# Recognising a mixed polar and aromatic surface on phosphoribosyl-AMP cyclohydrolase

This site on phosphoribosyl-AMP cyclohydrolase from Solibacter usitatus posed a problem of mixed chemistry. Aromatic and sulfur-containing side chains lay among serines and charged residues, so a partner had to cover nonpolar surface while compensating polar groups for the water they lost.

Target sequence: MNLDFAKSDGLVTAVIQDHASGRVLMVGYMNQEAFNKTVETGFATFWSRSRKKLWLKGESSGHRLVVKEISTDCDLDAVLVKVEAQGPGVCHEGYESCFFRRLDAGEWKVADNPTYDPGAVYGGKS

Starting minibinder, 66 residues: SMSAREAIERALRALGATVDDLTPEQLARLMRRLERAQEAGGLTDEEFLRFALDLVEWILYHDDDQ

The predicted pose of the binder on its target:
């Protein structure tokens, strides 16, 4: 079974979900090479359109996304990658998930507490 | 202890990039974020560098930040 990379200029959408909680963490893109790398290494690897190269998230920091399961949608143009995140979160804004804003009464409101902020991690209190 | 600028430069080098791969706005944002983390304290140099690596990596590679 082959993913339909041709449909979107050689890319499939990759939805990253926390295996334990079921929370969606981020969305990225994979070409065939990035998908093969993900399967071969067991770490979620994306294609960066802006850099035109593979992006193994967390490769240098050690905060990798360890693959637990890969599924695809009915059109074979997206993958759901269930992971165990080896860092405190995936979002560069300091949240576990990049989906930390919720639409509420026509406004985008922060709906999560930060899980990764150097002060919050070591401060210990809310 | 490692400065914010040093952490950014080491992160860029580890990622095969240079400061020229960042806009002035991106660099300023990274500096502010890392300086706040440094002021908060509680991170070893290694943890601070890993934080910088994650931030710089995201800025460089995630398409939404281009």
């Amino acid at each position: 079974m082959n993913l339909d990379f041709a449909k979107s200029d050689g890319l499939v959408t990759a939805v990253i979900q926390d295996h334990a909680s079921g929370r969606v963490l981020m969305v990225g893109y994979m070409n065939q090479e990035a998908f093969n790398k993900t399967v071969e290494t067991g770490f979620a690897t994306f294609w960066s359109r802006s850099r035109k190269k593979l992006w193994l998230k967390g490769e240098s920091s050690g905060h990798r996304l360890v693959v637990k399961e890969i599924s695809t949608d009915c059109d074979l143009d997206a993958v759901l990658v269930k992971v165990e995140a080896q860092g405190p979160g995936v979002c560069h804004e300091g949240y576990e998930s990049c989906f930390f804003r919720r639409l509420d009464a026509g406004e985008w409101k922060v709906a999560d507490n930060p899980t990764y902020d150097p002060g919050a991690v070591y401060g210990g209190k809310s | 202890s490692m400065s914010a600028r040093e952490a950014i430069e080491r992160a860029l080098r580890a990622l095969g990039a240079t400061v020229d791969d960042l806009t002035p706005e991106q660099l300023a944002r990274l500096m502010r974020r890392l300086e706040r983390a440094q002021e908060a304290g509680g991170l070893t140099d290694e943890e601070f560098l890993r934080f910088a690596l994650d931030l710089v990596e995201w800025i460089l590679y995630h398409d939404d930040d281009q």

The binder met the site mainly through its third helix and the loop after it. All structures and binding effects were computed from modelled interfaces, not measured. Each mutant was built on the running best and compared with it, and changes were carried forward only where stated.

## 1. Tryptophan 58 to phenylalanine

Binder Trp58, in helix 3, lay against target Met26, Trp55, Lys57, His92 and Cys98 and hydrogen-bonded to that histidine. With phenylalanine, the predicted binding outlook was positive, and the change was kept. Phe58 gave up the hydrogen bond but retained these neighbours and added target Val90, suggesting that the smaller ring fitted this largely nonpolar patch better.

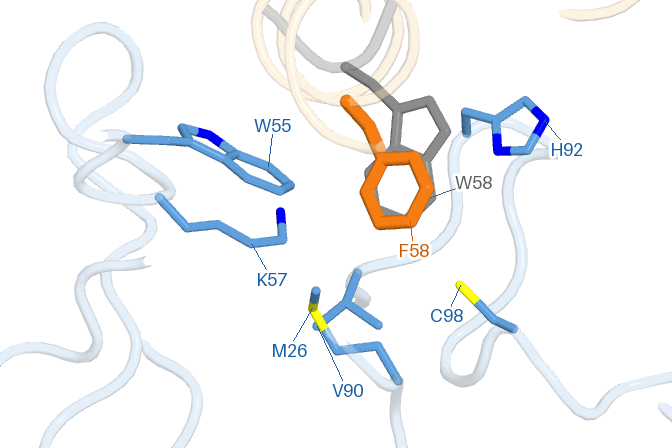
Tryptophan 58 (old side chain, gray) to phenylalanine (new, orange), with target Met26, Trp55, Lys57, Val90, His92 and Cys98 (blue). Here and below, any dashes link polar atoms that lie close in one sampled model; the description keeps to bonds found in a majority of the models.

## 2. Arginine 5 to leucine, aspartate 21 to glutamate, phenylalanine 51 to tyrosine, leucine 55 to serine

Binder Arg5 had no steady partner, and Asp21 paired with target Arg51. In helix 3, Phe51 touched target Gly94 and Tyr116, and Leu55 touched target His92. The set was predicted to be neutral for binding. Glu21 kept the salt bridge and Tyr51 hydrogen-bonded to target Gly94 and Thr115, but Ser55 scarcely reached the histidine. Gains and losses may have cancelled.

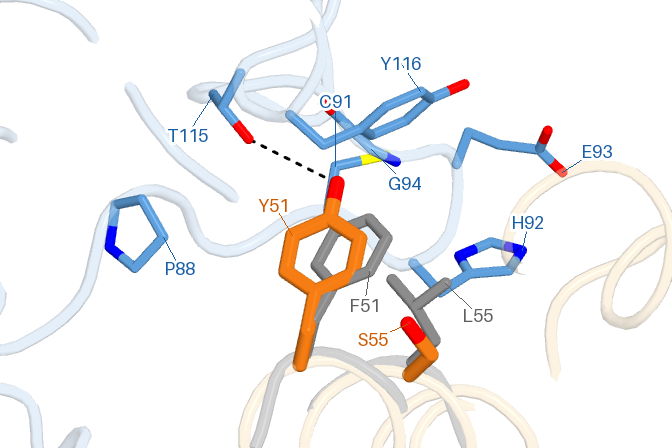
Phenylalanine 51 to tyrosine and leucine 55 to serine, with target Pro88, His92, Gly94, Thr115 and Tyr116.

## 3. Leucine 15 to asparagine

Binder Leu15, in helix 1, only grazed target Ser60. Of the mutant and the running best, neither was predicted to bind better. Asn15 was equally peripheral, which probably made its polarity unimportant.

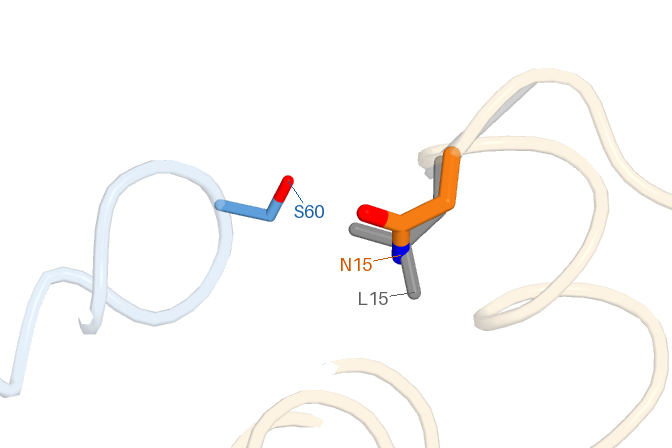
Leucine 15 to asparagine, with target Ser60.

## 4. Leucine 43 to methionine

Leu43, in a binder loop, brushed target Tyr116. Methionine was computed to be neutral for binding. Its longer, flexible chain settled against that tyrosine, apparently adding too little to matter.

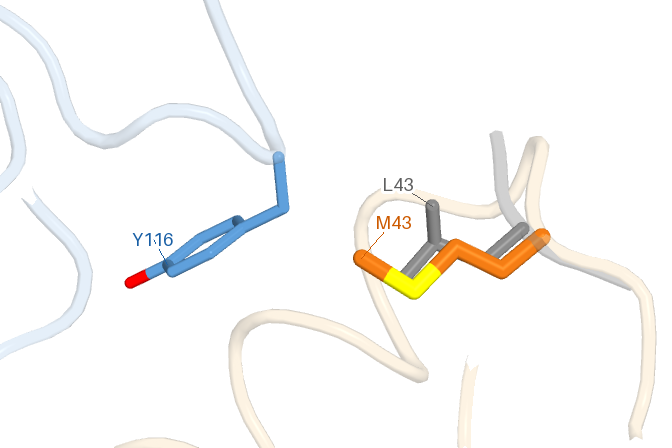
Leucine 43 to methionine, with target Tyr116.

## 5. Arginine 36 to tyrosine

Binder Arg36, in helix 2, rested on target Tyr116. The predicted verdict was essentially unchanged binding. Tyr36 hydrogen-bonded to target Asp117 and touched Pro118, but the loss of salt bridges to target Glu93 and Arg49 may have offset this.

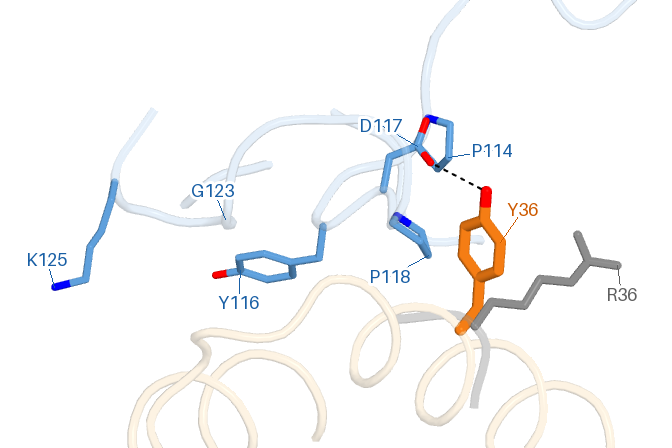
Arginine 36 to tyrosine, with target Tyr116, Asp117 and Pro118.

## 6. Histidine 62 to glutamate

Binder His62, just beyond helix 3, touched target Trp55 and hydrogen-bonded to the backbone of target Val27. Modelled binding was largely unaffected by the change. Glu62 lost both contacts, but its backbone bonded to target Ser50, and the binder's tail engaged target Tyr29 and Val27, perhaps in compensation.

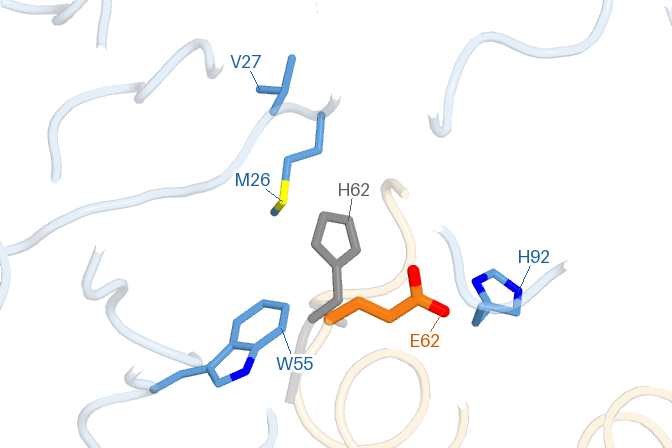
Histidine 62 to glutamate, with target Met26, Val27, Trp55 and His92.

## 7. Aspartate 21 to glutamate, arginine 33 to alanine, threonine 44 to serine, leucine 55 to serine

Binder Asp21, in a loop, and Arg33, in helix 2, formed salt bridges with target Arg51 and Glu93 respectively. Binder Thr44 had no steady partner, and Leu55 touched target His92. The predicted outlook was positive, and all four changes were kept.

Glu21 preserved its salt bridge, Ala33 lost the other, Ser44 stayed unengaged, and Ser55 hydrogen-bonded to the backbone of target His92. That bond may have helped, but no change could be credited alone, and Glu21 and Ser55 had also appeared in the neutral second mutant.

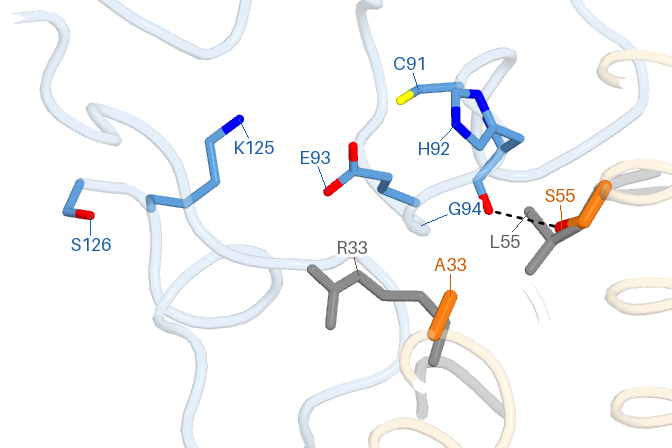
Arginine 33 to alanine and leucine 55 to serine, with target Cys91, His92, Glu93 and Gly94.

## 8. Leucine 15 to aspartate, glutamate 21 to glutamine, tyrosine 61 to alanine, histidine 62 to glutamate

Binder Tyr61, ending helix 3, lay against target Ser48, Arg51, Lys53 and Trp55. Binder Leu15 grazed target Ser60, Glu21 paired with target Arg51, and His62 met target Val27 and Trp55. Relative to the running best, the set was predicted to be neutral. Asp15 took over the salt bridge that Gln21 lost, Glu62 bonded to target Ser50, and Ala61 kept a backbone bond to target Ser48. The tyrosine ring seemed dispensable in this combination.

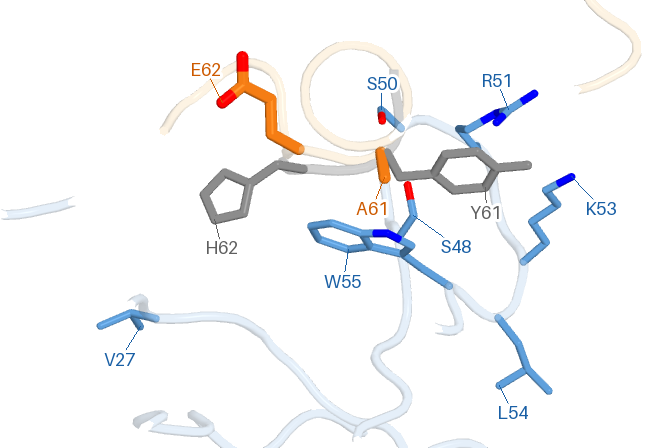
Tyrosine 61 to alanine and histidine 62 to glutamate, with target Val27, Ser48, Ser50, Arg51, Lys53 and Trp55.

## 9. Leucine 53 to lysine

Binder Leu53, in helix 3, rested on target Ser60 and Ser61. Of the two designs, the mutant was predicted to bind slightly better, and it became the running best. Lys53 touched the same serines. Its methylene chain plausibly preserved the packing while its charged tip better suited the polar surroundings.

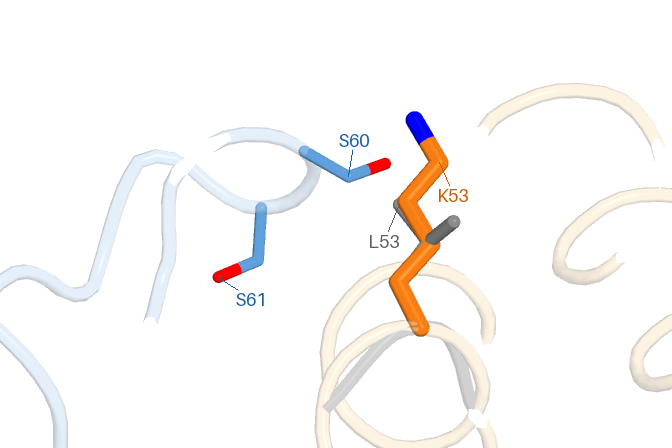
Leucine 53 to lysine, with target Ser60 and Ser61.

## 10. Aspartate 63 to threonine

Asp63, in the binder's tail, formed a salt bridge with target Arg49 and hydrogen-bonded to the target backbone at Arg49 and Ser50. Threonine was predicted to be neutral for binding. Thr63 made only a backbone bond to that serine, but a new salt bridge between binder Glu57 and target Lys57 may have compensated.

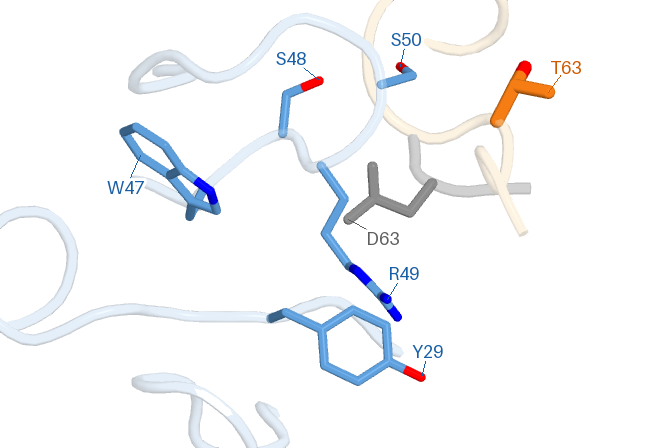
Aspartate 63 to threonine, with target Ser48, Arg49 and Ser50.

## 11. Threonine 23 to serine, glutamine 38 to arginine, serine 55 to valine, aspartate 65 to alanine

Among these binder residues, only Ser55 steadily engaged the target, at His92. The computed verdict was about the same binding. Val55 still touched the histidine without hydrogen-bonding, and the others remained unengaged, which argued against the serine's bond being essential.

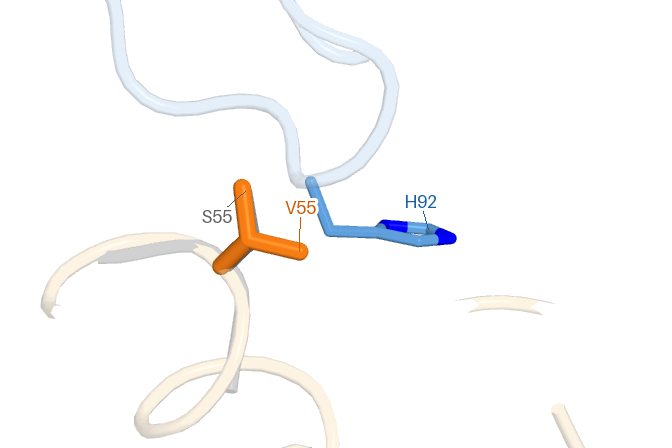
Serine 55 to valine, with target His92.

## 12. Glycine 42 to aspartate, glutamate 57 to threonine, tyrosine 61 to lysine, histidine 62 to tyrosine

Binder Glu57, in helix 3, hydrogen-bonded to target Trp55 and the Gly58 backbone. Binder Tyr61 and His62 touched the same tryptophan, while loop residue Gly42 grazed target Tyr116. Predicted binding was greatly diminished, and no reliable bound arrangement emerged. Losing the glutamate's bonds, or bringing lysine near target Arg51 and Lys53, might have been responsible, but the effects could not be separated.

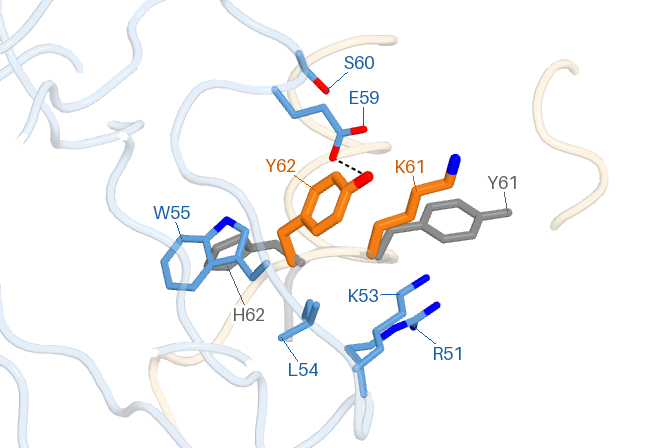
Histidine 62 to tyrosine and tyrosine 61 to lysine, with the old binder laid onto the new pose near target Arg51, Lys53 and Trp55.

## 13. Tyrosine 61 to tryptophan

Binder Tyr61 sat among target Ser48, Arg51, Lys53 and Trp55. With tryptophan, the predicted outlook was negative. Trp61 kept those neighbours and the backbone bond to the serine, so its contacts did not explain the decline. Since alanine had been tolerated in the eighth mutant, excess bulk was a possible cause.

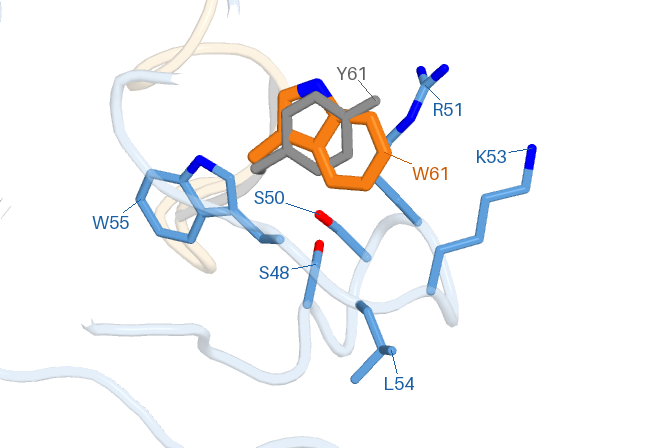
Tyrosine 61 to tryptophan, with target Ser48, Arg51, Lys53 and Trp55.

## 14. Aspartate 65 to alanine

Asp65, near the binder's C-terminus, had no lasting contact with the target. The change was expected to be neutral relative to the running best. Ala65 also found no partner, so the lost charge had probably contributed little.

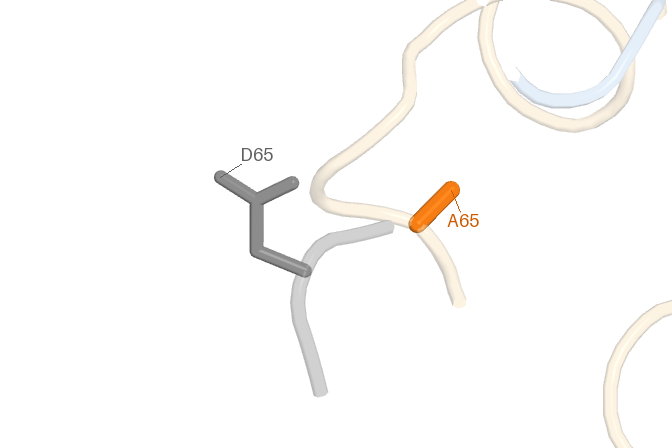
Aspartate 65 to alanine, with the old binder laid onto the new pose and no target residue close enough to draw.

## 15. Isoleucine 8 to aspartate, arginine 50 to serine, glutamate 57 to arginine, tyrosine 61 to alanine

Binder Ile8, in helix 1, made no steady target contact. In helix 3, Arg50 touched target His63, Glu57 lay against target Trp55 and Lys57, and Tyr61 shared that tryptophan. Of the two designs, the running best was by far the better predicted binder. The mutant could not be placed with confidence. Charge reversal beside target Lys57 was a plausible cause, especially as the twelfth mutant also lacked Glu57, although Asp8 might have disturbed the binder's fold.

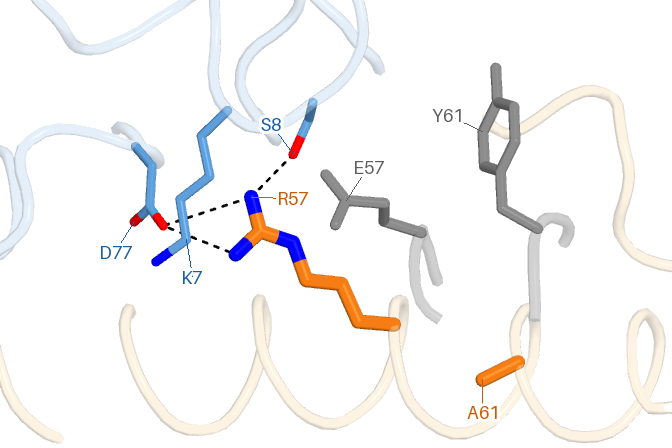
Glutamate 57 to arginine and tyrosine 61 to alanine, with the old binder laid onto the new pose near target Lys7, Ser8 and Asp77.

## 16. Aspartate 54 to serine

Binder Asp54, in helix 3, hydrogen-bonded to target Ser61 and His63. Serine was predicted to be unfavorable for binding. Ser54 hardly reached either partner and lost both bonds, suggesting that the carboxylate's reach and hydrogen-bond acceptors mattered.

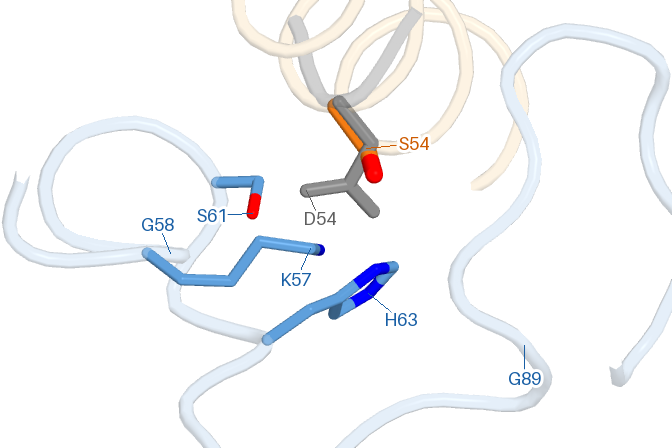
Aspartate 54 to serine, with target Lys57, Ser61, His63 and Gly89.

## 17. Alanine 14 to asparagine

Binder Ala14, in helix 1, skimmed target Ser60. The modelled verdict was practically unchanged binding. Asn14 made equally faint contact, probably lying too far out to use its amide.

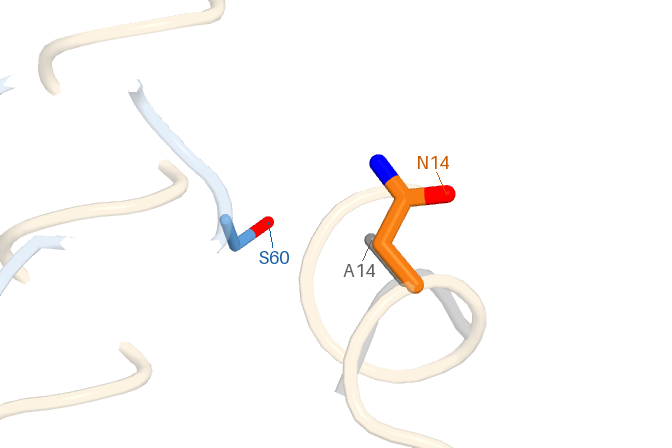
Alanine 14 to asparagine, with target Ser60.

## 18. Glutamate 21 to tryptophan

Binder Glu21 formed a salt bridge with target Arg51. Predicted binding was little affected by the change. Trp21 lay against the arginine and bonded to it through its own backbone, apparently a fair exchange for the ion pair.

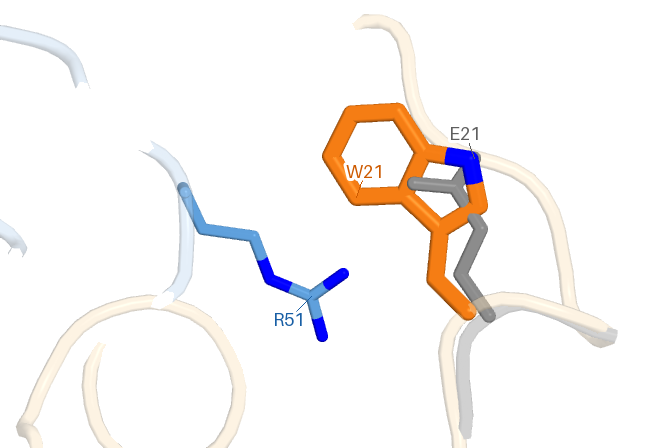
Glutamate 21 to tryptophan, with target Arg51.

## The resulting design and the preferences of the site

The overall best design carried Glu21, Ala33, Ser44, Lys53, Ser55 and Phe58. It was predicted to bind far better than the start, with a confidently modelled interface.

Final sequence: SMSAREAIERALRALGATVDELTPEQLARLMRALERAQEAGGLSDEEFLRFAKDSVEFILYHDDDQ

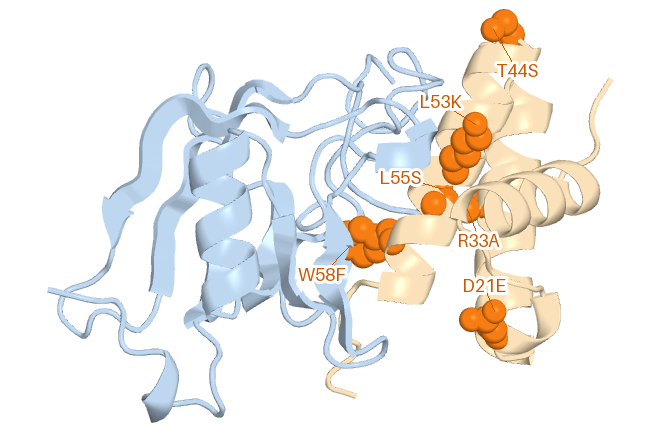
The final complex, with the target pale blue, the binder pale orange and side chains that differ from the start as orange spheres.

The predictions favored an interface carried by binder helix 3. They preferred phenylalanine to tryptophan at position 58, against target Met26, Trp55, His92 and Cys98, and aspartate at 54, bonded to target Ser61 and His63. Lysine at binder position 53 gave a slight advantage beside the target's serines. Glutamate at 57, bonded to target Trp55 and Gly58, appeared worth preserving, although it was never changed alone. Binder Ala33 and Ser55 were favored only as part of a group.

Binder positions 14, 15, 21, 36, 43, 62, 63 and 65 tolerated the substitutions tried, and new contacts there did not by themselves improve predicted binding. The predictions argued against shortening Asp54 to serine, enlarging Tyr61 to tryptophan, and combinations that replaced Glu57 and Tyr61 together.